# Design review: a nanobody against a PqqD family protein

The site on this Paracoccaceae PqqD family protein mixes acidic side chains with hydrophobic helix surfaces and an exposed strand edge. A binder has to cover the nonpolar parts without stripping water from carboxylates and backbone groups that then find no partner.

Target sequence: MSYVVSPDCVACDVDGGLAILNLKTNLYFGLDEVGAEVWGLLKEPTSVPELAQSIASNFEVSQAECENDISRLLDEMAQNGLVVRA

Starting nanobody: QVQLQESGGGLVQAGGSLRLSCAASGSISSLSTMGWYRQAPGKQRELVAAISGFGTARYANSVKGRFTISRDNAANTVYLQMNSLKPEDTAVYYCNVKPLLIGGGNAHYWGQGTQVTVSS

Predicted complex (target, then binder):
């Protein structure tokens, strides 16, 4: 399963992360530094294992823990229209 | 739900040191940003220090060079080492956890606060 950022969202850099506006719902969201990295990788269709590999390879976290955290994040982002299945 | 338990506050003379700790429990991601805010009487709560899941630390200008934030991901604990304390550092210090996504029902988690009082 791959995800990609929704074309209906606009993002801007803020201190320590991203601010995102969903133009369809007019709701604002914030992503922290890790979430902003995920957002950047999702500008191209990307799977949870691929995201976790990119995130985990730079830091001392297990692949499995990283996949769980990223899967939860993507579920929340999808529920709010920030990402779509690709 | 996330629970935050703060410790390490107290009374100290100017020039002294304190170390604050905050243990987080519940459904918290090790990738979440953790940090410390403070609020002096009559002032707005302000960021003191934050450390991202990547380990990147950032500090308010007023504390750079004196305070150090660190985290222990295995213990879900964040620390603030406060050196060279000044009376201006007197405040209630709050532990903070920022979920990876804010909005859509997600918000910051806050501790109860711990008092730091620096006497001249």
């Amino acid at each position: 399963m791959s995800y990609v950022v929704s074309p209906d969202c606009v993002a801007c850099d803020v201190d320590g992360g991203l601010a995102i506006l969903n133009l369809k719902t007019n709701l604002y969201f914030g992503l922290d530094e890790v979430g902003a990295e995920v957002w950047g990788l999702l500008k191209e269709p990307t799977s949870v294992p691929e995201l976790a590999q990119s995130i985990a390879s730079n830091f001392e976290v297990s692949q499995a823990e990283c996949e769980n955290d990223i899967s939860r994040l993507l579920d929340e982002m999808a529920q709010n229209g920030l990402v779509v299945r690709a | 739900q996330v629970q935050l338990q703060e410790s390490g506050g107290g009374l100290v003379q100017a020039g002294g040191s304190l170390r604050l700790s905050c243990a987080a429990s519940g459904s918290i991601s090790s990738l979440s940003t953790m940090g410390w805010y403070r609020q002096a009487p009559g002032k707005q709560r302000e960021l003191v220090a934050a450390i991202s899941g990547f380990g990147t630390a950032r500090y308010a200008n007023s504390v750079k060079g004196r305070f150090t934030i660190s985290r222990d991901n295995a213990a879900n604990t964040v620390y603030l080492q406060m050196n060279s304390l000044k009376p201006e550092d007197t405040a209630v210090y709050y532990c903070n956890v920022k979920p990876l996504l804010i909005g859509g029902g997600n918000a910051h988690y806050w501790g109860q606060g711990t008092q730091v009082t620096v006497s001249s």

All structures and binding changes here are computational predictions, not observations. Numbering runs sequentially along each chain and follows no antibody scheme. Every mutation is in the binder, and each variant is built on and compared with the baseline, the best design so far.

## Phe54Tyr and Arg58Lys

For this double variant, the predicted strength of binding persists. In CDR2, Phe54 lies against target Glu33, Val34, Glu37, Ile55 and Phe59, whereas tyrosine meets Ile55, Phe59 and Val61. Lys58 gives up arginine's salt bridge to target Asp15. The contacts do not explain why these losses are tolerated, and the starting design remains the baseline.

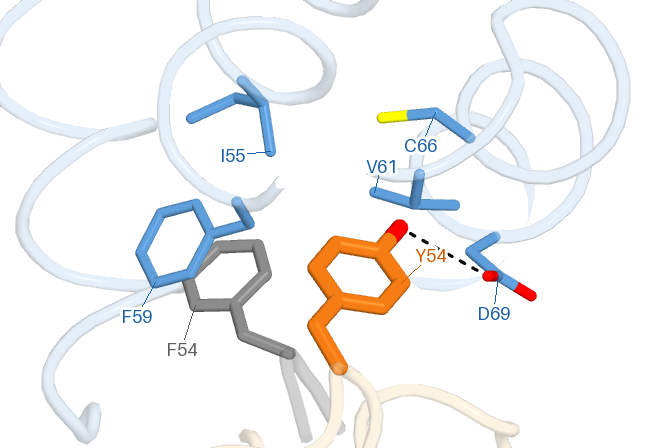
Phe54Tyr near target Ile55, Phe59 and Val61, with the old binder laid onto the new pose, the old side chain gray, the new one orange and target residues blue. Throughout, dashed lines are the polar contacts of just the one model drawn; the discussion ignores those that don't recur across predictions.

## Ser30Leu

The Ser30Leu complex is predicted to hold about as tightly as the baseline. In CDR1, serine only grazes target Glu65 and Asp69, while leucine rests against Glu65 and makes a backbone hydrogen bond to Asp69. A nonpolar side chain may gain little on so acidic a surface. Serine stays.

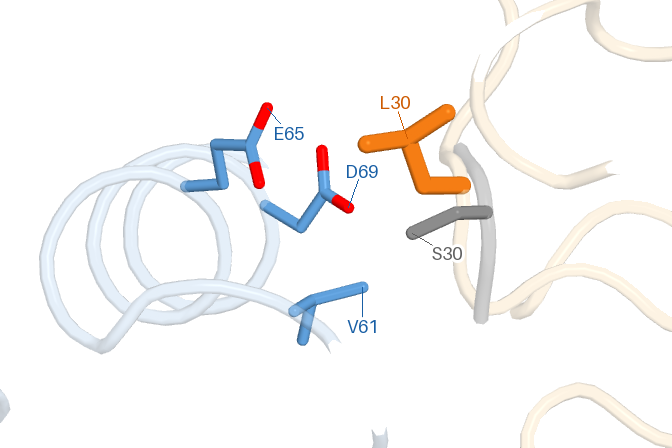
Ser30Leu beside target Val61, Glu65 and Asp69.

## Leu100Thr

Versus the baseline, Leu100Thr is predicted to bind better. This CDR3 position keeps its main-chain hydrogen bond with target Asp32 and its contact with Leu73, but now leans on target Asp32 instead of Val34.

Elsewhere, binder Leu31 reaches target Ile70 and binder Phe54 reaches target Asn58, while some contacts lapse, including the bond from binder Ser29 to target Asp69. The smaller, more polar threonine may let the loops settle more favorably. It enters the baseline.

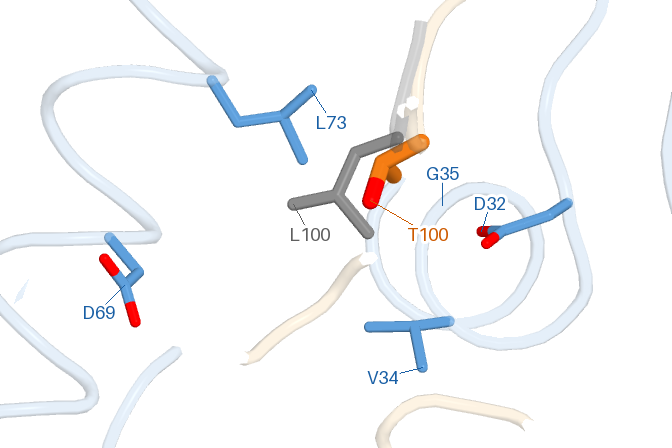
Leu100Thr among target Asp32, Val34 and Leu73.

## Leu101Tyr

As for Leu101Tyr, the binder ends up binding far worse in the prediction. Leu101 in CDR3 nestles among target Phe29, Leu31, Glu76 and Met77. The tyrosine variant cannot be placed reliably, so it is only a guess that this largely nonpolar pocket rejects a bigger ring with a hydroxyl. Leucine stays.

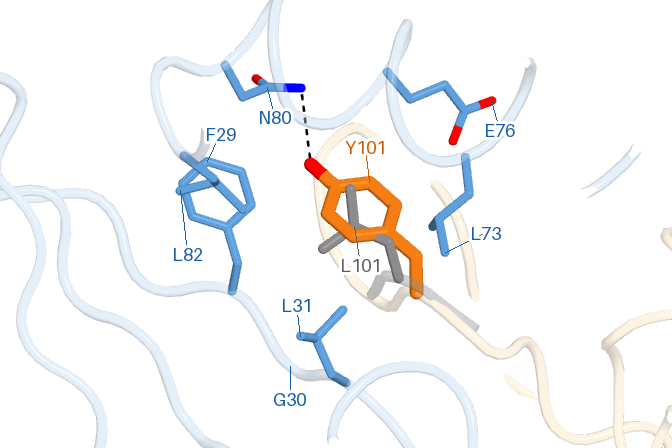
Leu101Tyr with target Phe29, Leu31, Leu73 and Glu76.

## Ser32Val and Ile102Ser

With Ser32Val and Ile102Ser, predicted binding improves over the baseline. Binder position 32, in CDR1, only brushes target Asp32 before and after. In CDR3, Ser102 keeps isoleucine's main-chain pairing with target Gly30 and adds a side-chain hydrogen bond to that backbone.

A hydroxyl plausibly suits the strand edge, but valine could also help by shaping CDR1, so neither can take sole credit. Both are carried forward.

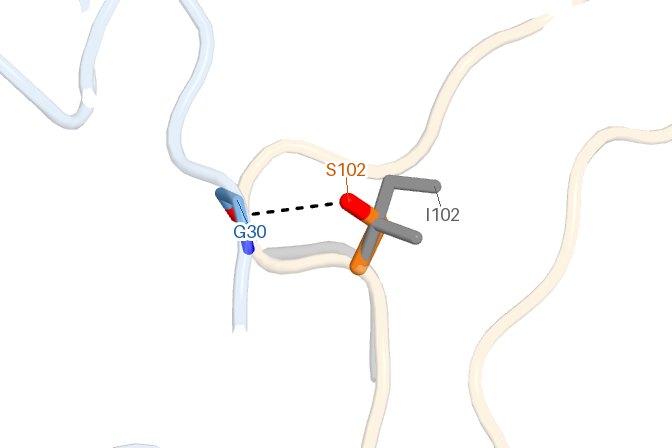
Ile102Ser beside target Gly30.

## Ser29Pro

Ser29Pro renders the nanobody a far weaker binder in the model. Ser29 has only a glancing contact with target Asp69, as proline does with target Glu76, yet the pose shifts. Binder Ser30 trades its hydrogen bonds to target Asp69 for bonds to Glu76, and binder Leu31 leaves target Val34. Proline's restricted backbone probably distorts CDR1, and the mutation is dropped.

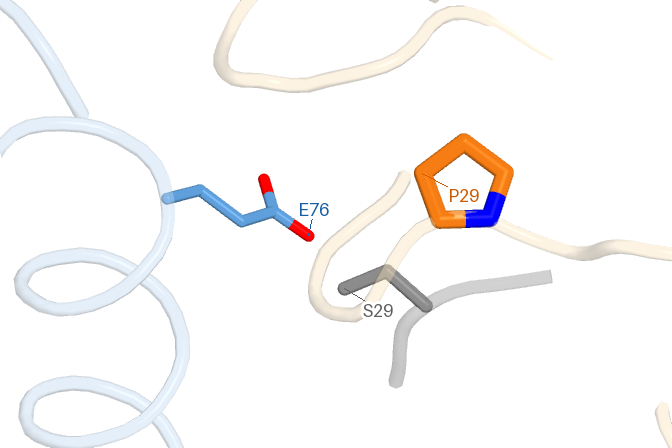
Ser29Pro near target Glu76, with the old binder laid onto the new pose.

## Val32Thr

For the Val32Thr variant, the computed strength of binding shrinks. Both side chains merely skim target Asp32, so the contacts offer no explanation. Because they are similar in shape, the loop may prefer a methyl to a hydroxyl here. Valine stays.

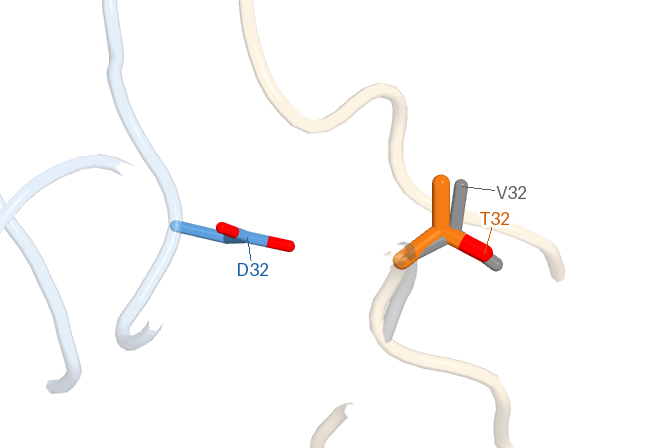
Val32Thr beside target Asp32.

## Gly53Phe

The Gly53Phe complex is predicted to hold far less tightly than the baseline. Glycine in CDR2 hardly reaches target Val34 and Phe59, while phenylalanine presses against Val34 and Asp69. Meanwhile binder Leu31 loses target Val34, and binder Ser30 loses its bonds to target Asp69. The ring appears to gain its contacts by displacing CDR1, and glycine is retained.

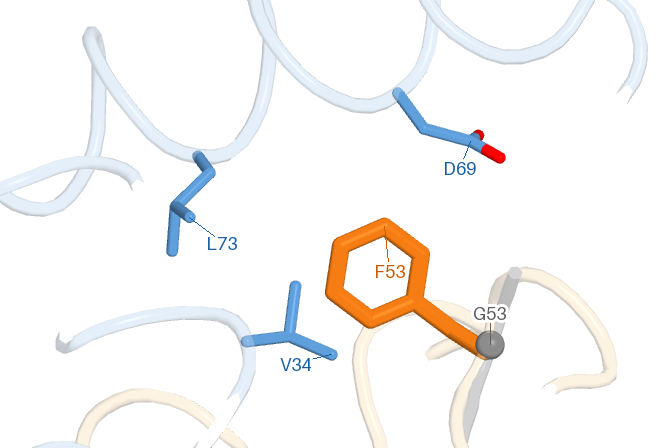
Gly53Phe near target Val34, Asp69 and Leu73, with the old binder laid onto the new pose.

## Ser52Thr and Gly53Ser

Versus the baseline, this pair is predicted to bind far worse. Ser52 lies against target Glu33 and hydrogen-bonds to it, but neither new residue holds a lasting contact. CDR1 again loses the links from Ser30 to target Asp69 and from Leu31 to target Val34. This CDR2 turn seems to have little spare room, though the two effects cannot be separated. Neither mutation is kept.

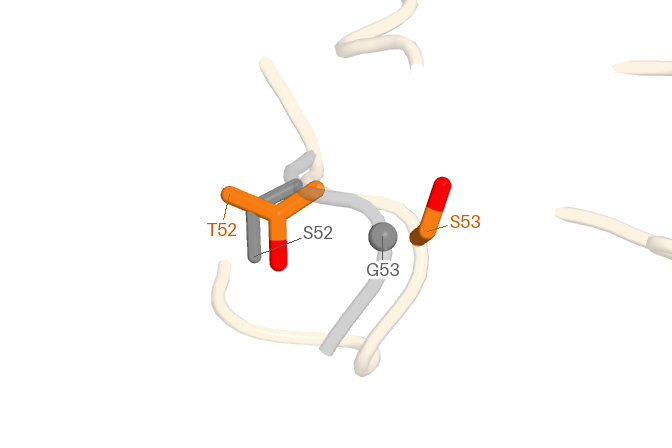
Ser52Thr and Gly53Ser, with the old binder laid onto the new pose and no target residue near enough to draw.

## Ser102Arg

As for Ser102Arg, the binder is expected to bind about as well as before. Arginine preserves the main-chain bond with target Gly30 and replaces the hydroxyl's bond with packing there. The serine hydroxyl therefore looks replaceable. The baseline is unchanged.

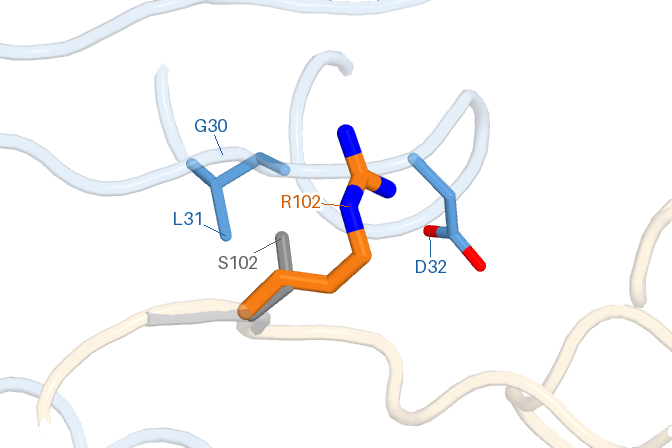
Ser102Arg alongside target Gly30, Leu31 and Asp32.

## Ser102Pro

With Ser102Pro, predicted binding deteriorates sharply. Proline loses the hydroxyl's bond but touches target Gly30 and retains a main-chain bond with it, much as arginine does, so the contacts do not explain the drop. Its rigid ring and missing amide hydrogen may fit poorly along a strand. Serine stays.

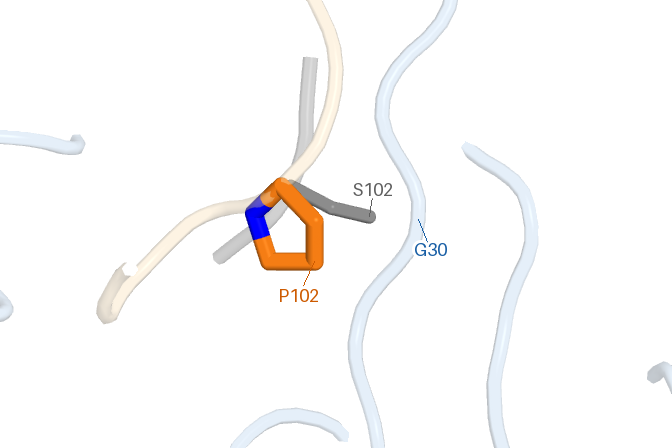
Ser102Pro beside target Gly30.

## His108Asp

His108Asp renders the nanobody a stronger binder in the model. Neither residue at this CDR3 position makes a persistent target contact, and added negative charge is no obvious help against an acidic site. An effect on loop conformation is possible but unproven. Asp108 joins the baseline.

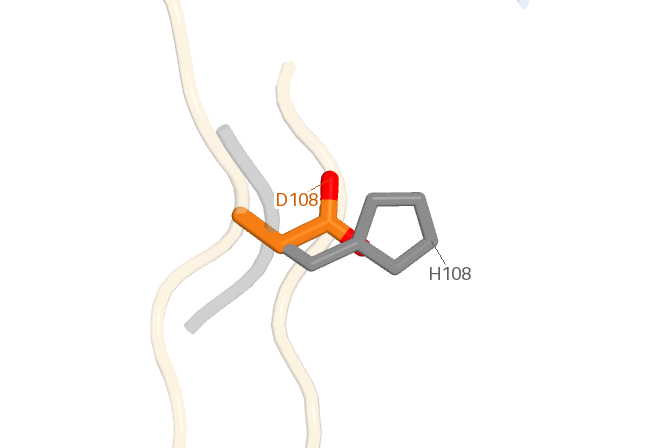
His108Asp, with no target residue near enough to draw.

## Phe54Leu

For the Phe54Leu variant, the predicted strength of binding falls. Leucine still meets target Glu33, Val34, Asn58 and Phe59 but no longer reaches Glu37 or Ile55. Together with the earlier tolerance of tyrosine in a double variant, this suggests that the patch rewards the reach of an aromatic ring. Phenylalanine stays.

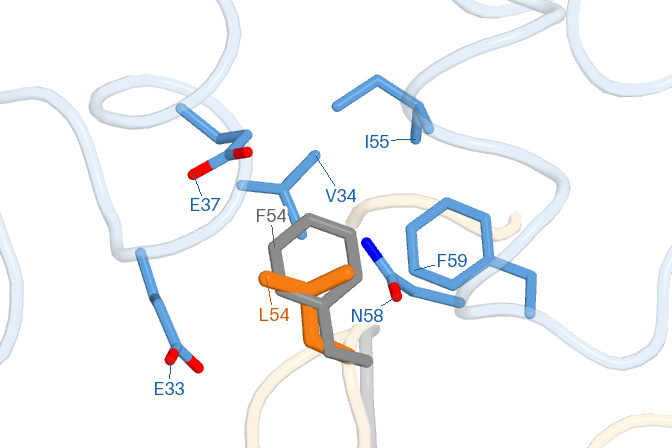
Phe54Leu among target Glu33, Val34, Glu37, Ile55, Asn58 and Phe59.

## Ser29Tyr and Thr56Glu

The complex with this pair is computed to hold far less tightly than the baseline. Unlike serine, Tyr29 lies against target Asp69 and Arg72 and hydrogen-bonds to Glu76, although binder Leu31 loses target Ile70. In CDR2, Glu56 replaces a hydrogen bond to target Glu33 with a nearby negative charge. Repulsion is a plausible cause, but tyrosine may contribute. Both are dropped.

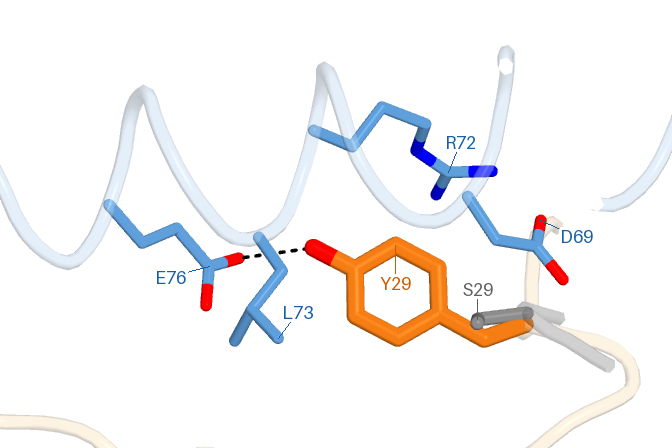
Ser29Tyr near target Asp69, Arg72, Leu73 and Glu76.

## Ser29Gly and Ser52Arg

Versus the baseline, this variant is expected to bind far worse. Gly29 stays at the fringe of the interface, while Arg52 turns serine's hydrogen bond with target Glu33 into a salt bridge. However, binder Thr33 loses its bonds to target Asp32, and binder Phe54 leaves target Glu33. Arginine's bulk may cost more than its charge earns, or glycine may loosen CDR1. Neither is kept.

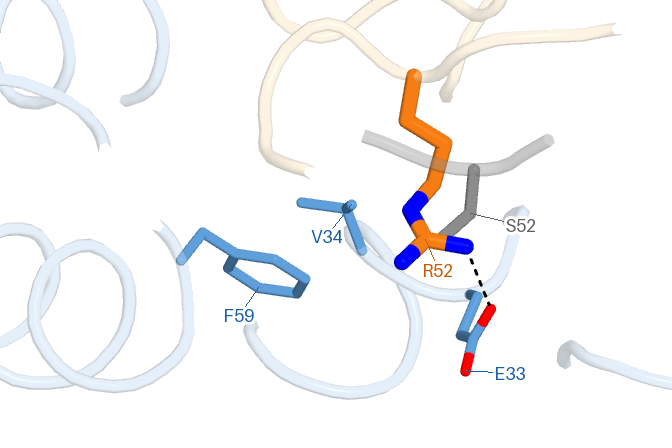
Ser52Arg near target Glu33, Val34 and Phe59.

## Thr33Gly and Arg58Leu

With Thr33Gly and Arg58Leu, the binder ends up with far worse predicted binding. Thr33 in CDR1 bonds to target Asp32 through both backbone and side chain, whereas glycine scarcely touches it. Leu58 loses the salt bridge to target Asp15. The earlier Lys58 variant tolerates losing that bridge, which points toward Thr33Gly without isolating it. The baseline stands.

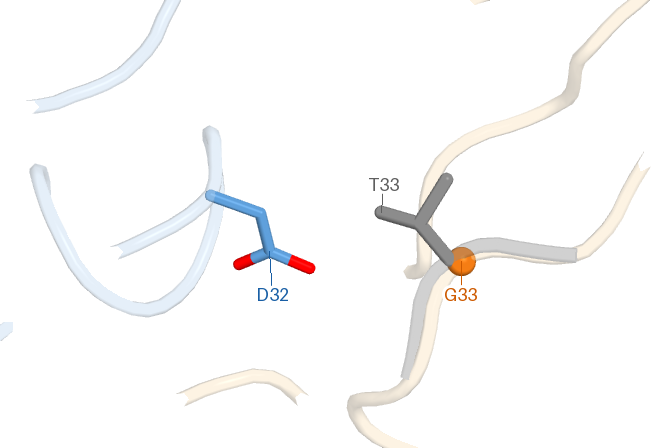
Thr33Gly beside target Asp32.

## Thr56Val

With Thr56Val, modelled binding deteriorates versus the baseline. Valine has threonine's shape and still touches target Glu33, but cannot hydrogen-bond to it. Leaving a methyl group against the carboxylate probably accounts for the loss. Threonine stays.

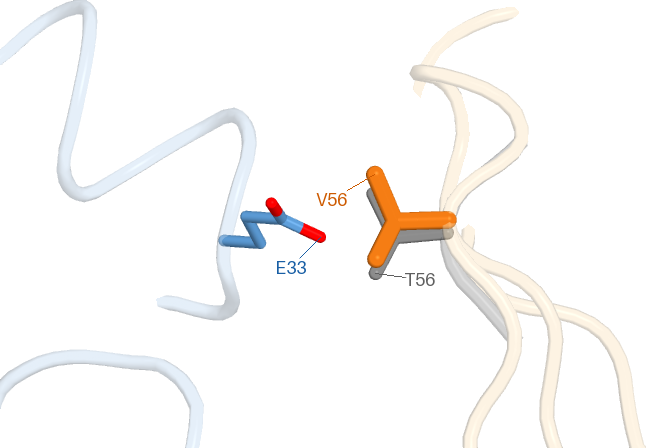
Thr56Val beside target Glu33.

## Leu100Thr, Ser32Val, Ile102Ser and His108Asp together

The best design carries these four mutations. It is predicted to bind far better than the starting nanobody, and its interface is modelled with confidence.

Final sequence: QVQLQESGGGLVQAGGSLRLSCAASGSISSLVTMGWYRQAPGKQRELVAAISGFGTARYANSVKGRFTISRDNAANTVYLQMNSLKPEDTAVYYCNVKPTLSGGGNADYWGQGTQVTVSS

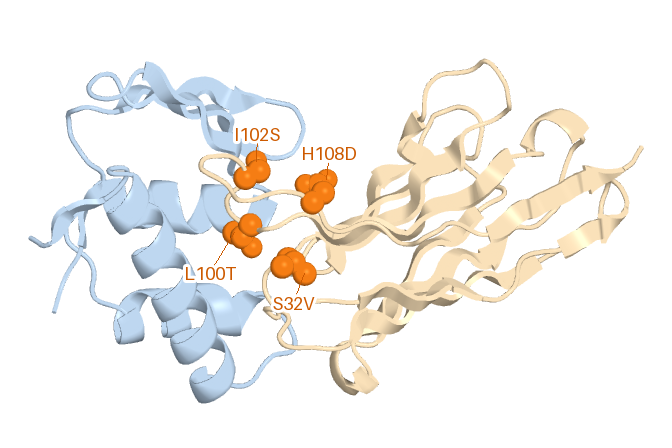
The whole final complex, with the target pale blue, the binder pale orange and the side chains that differ from the start as orange spheres.

## What this target wants from a binder

The predictions favor well-fitted hydrophobic anchors. Binder Leu31 covers target Val34, Phe59, Ile70 and Leu73, an aromatic ring at binder position 54 reaches target Ile55 and Phe59, and binder Leu101 sits among target Phe29, Leu31, Met77 and Leu82.

Around these, they favor small hydroxyl residues facing carboxylates: binder Ser30 to target Asp69, binder Thr33 to target Asp32, and binder Ser52 and Thr56 to target Glu33. The bridge from binder Arg58 to target Asp15 seems less essential. CDR3 pairs with the target backbone through position 100, where threonine is preferred to leucine, and position 102, where serine or arginine serves. Binder Val32 and Asp108 are favored despite little or no target contact.

The predictions argue against proline at binder positions 29 and 102, tyrosine at 101, added bulk in the turn at 52 and 53, and loss of the hydroxyl at 56. They also disfavor new contacts, even a salt bridge, that come at the expense of CDR1's hold on target Asp32, Val34 and Asp69.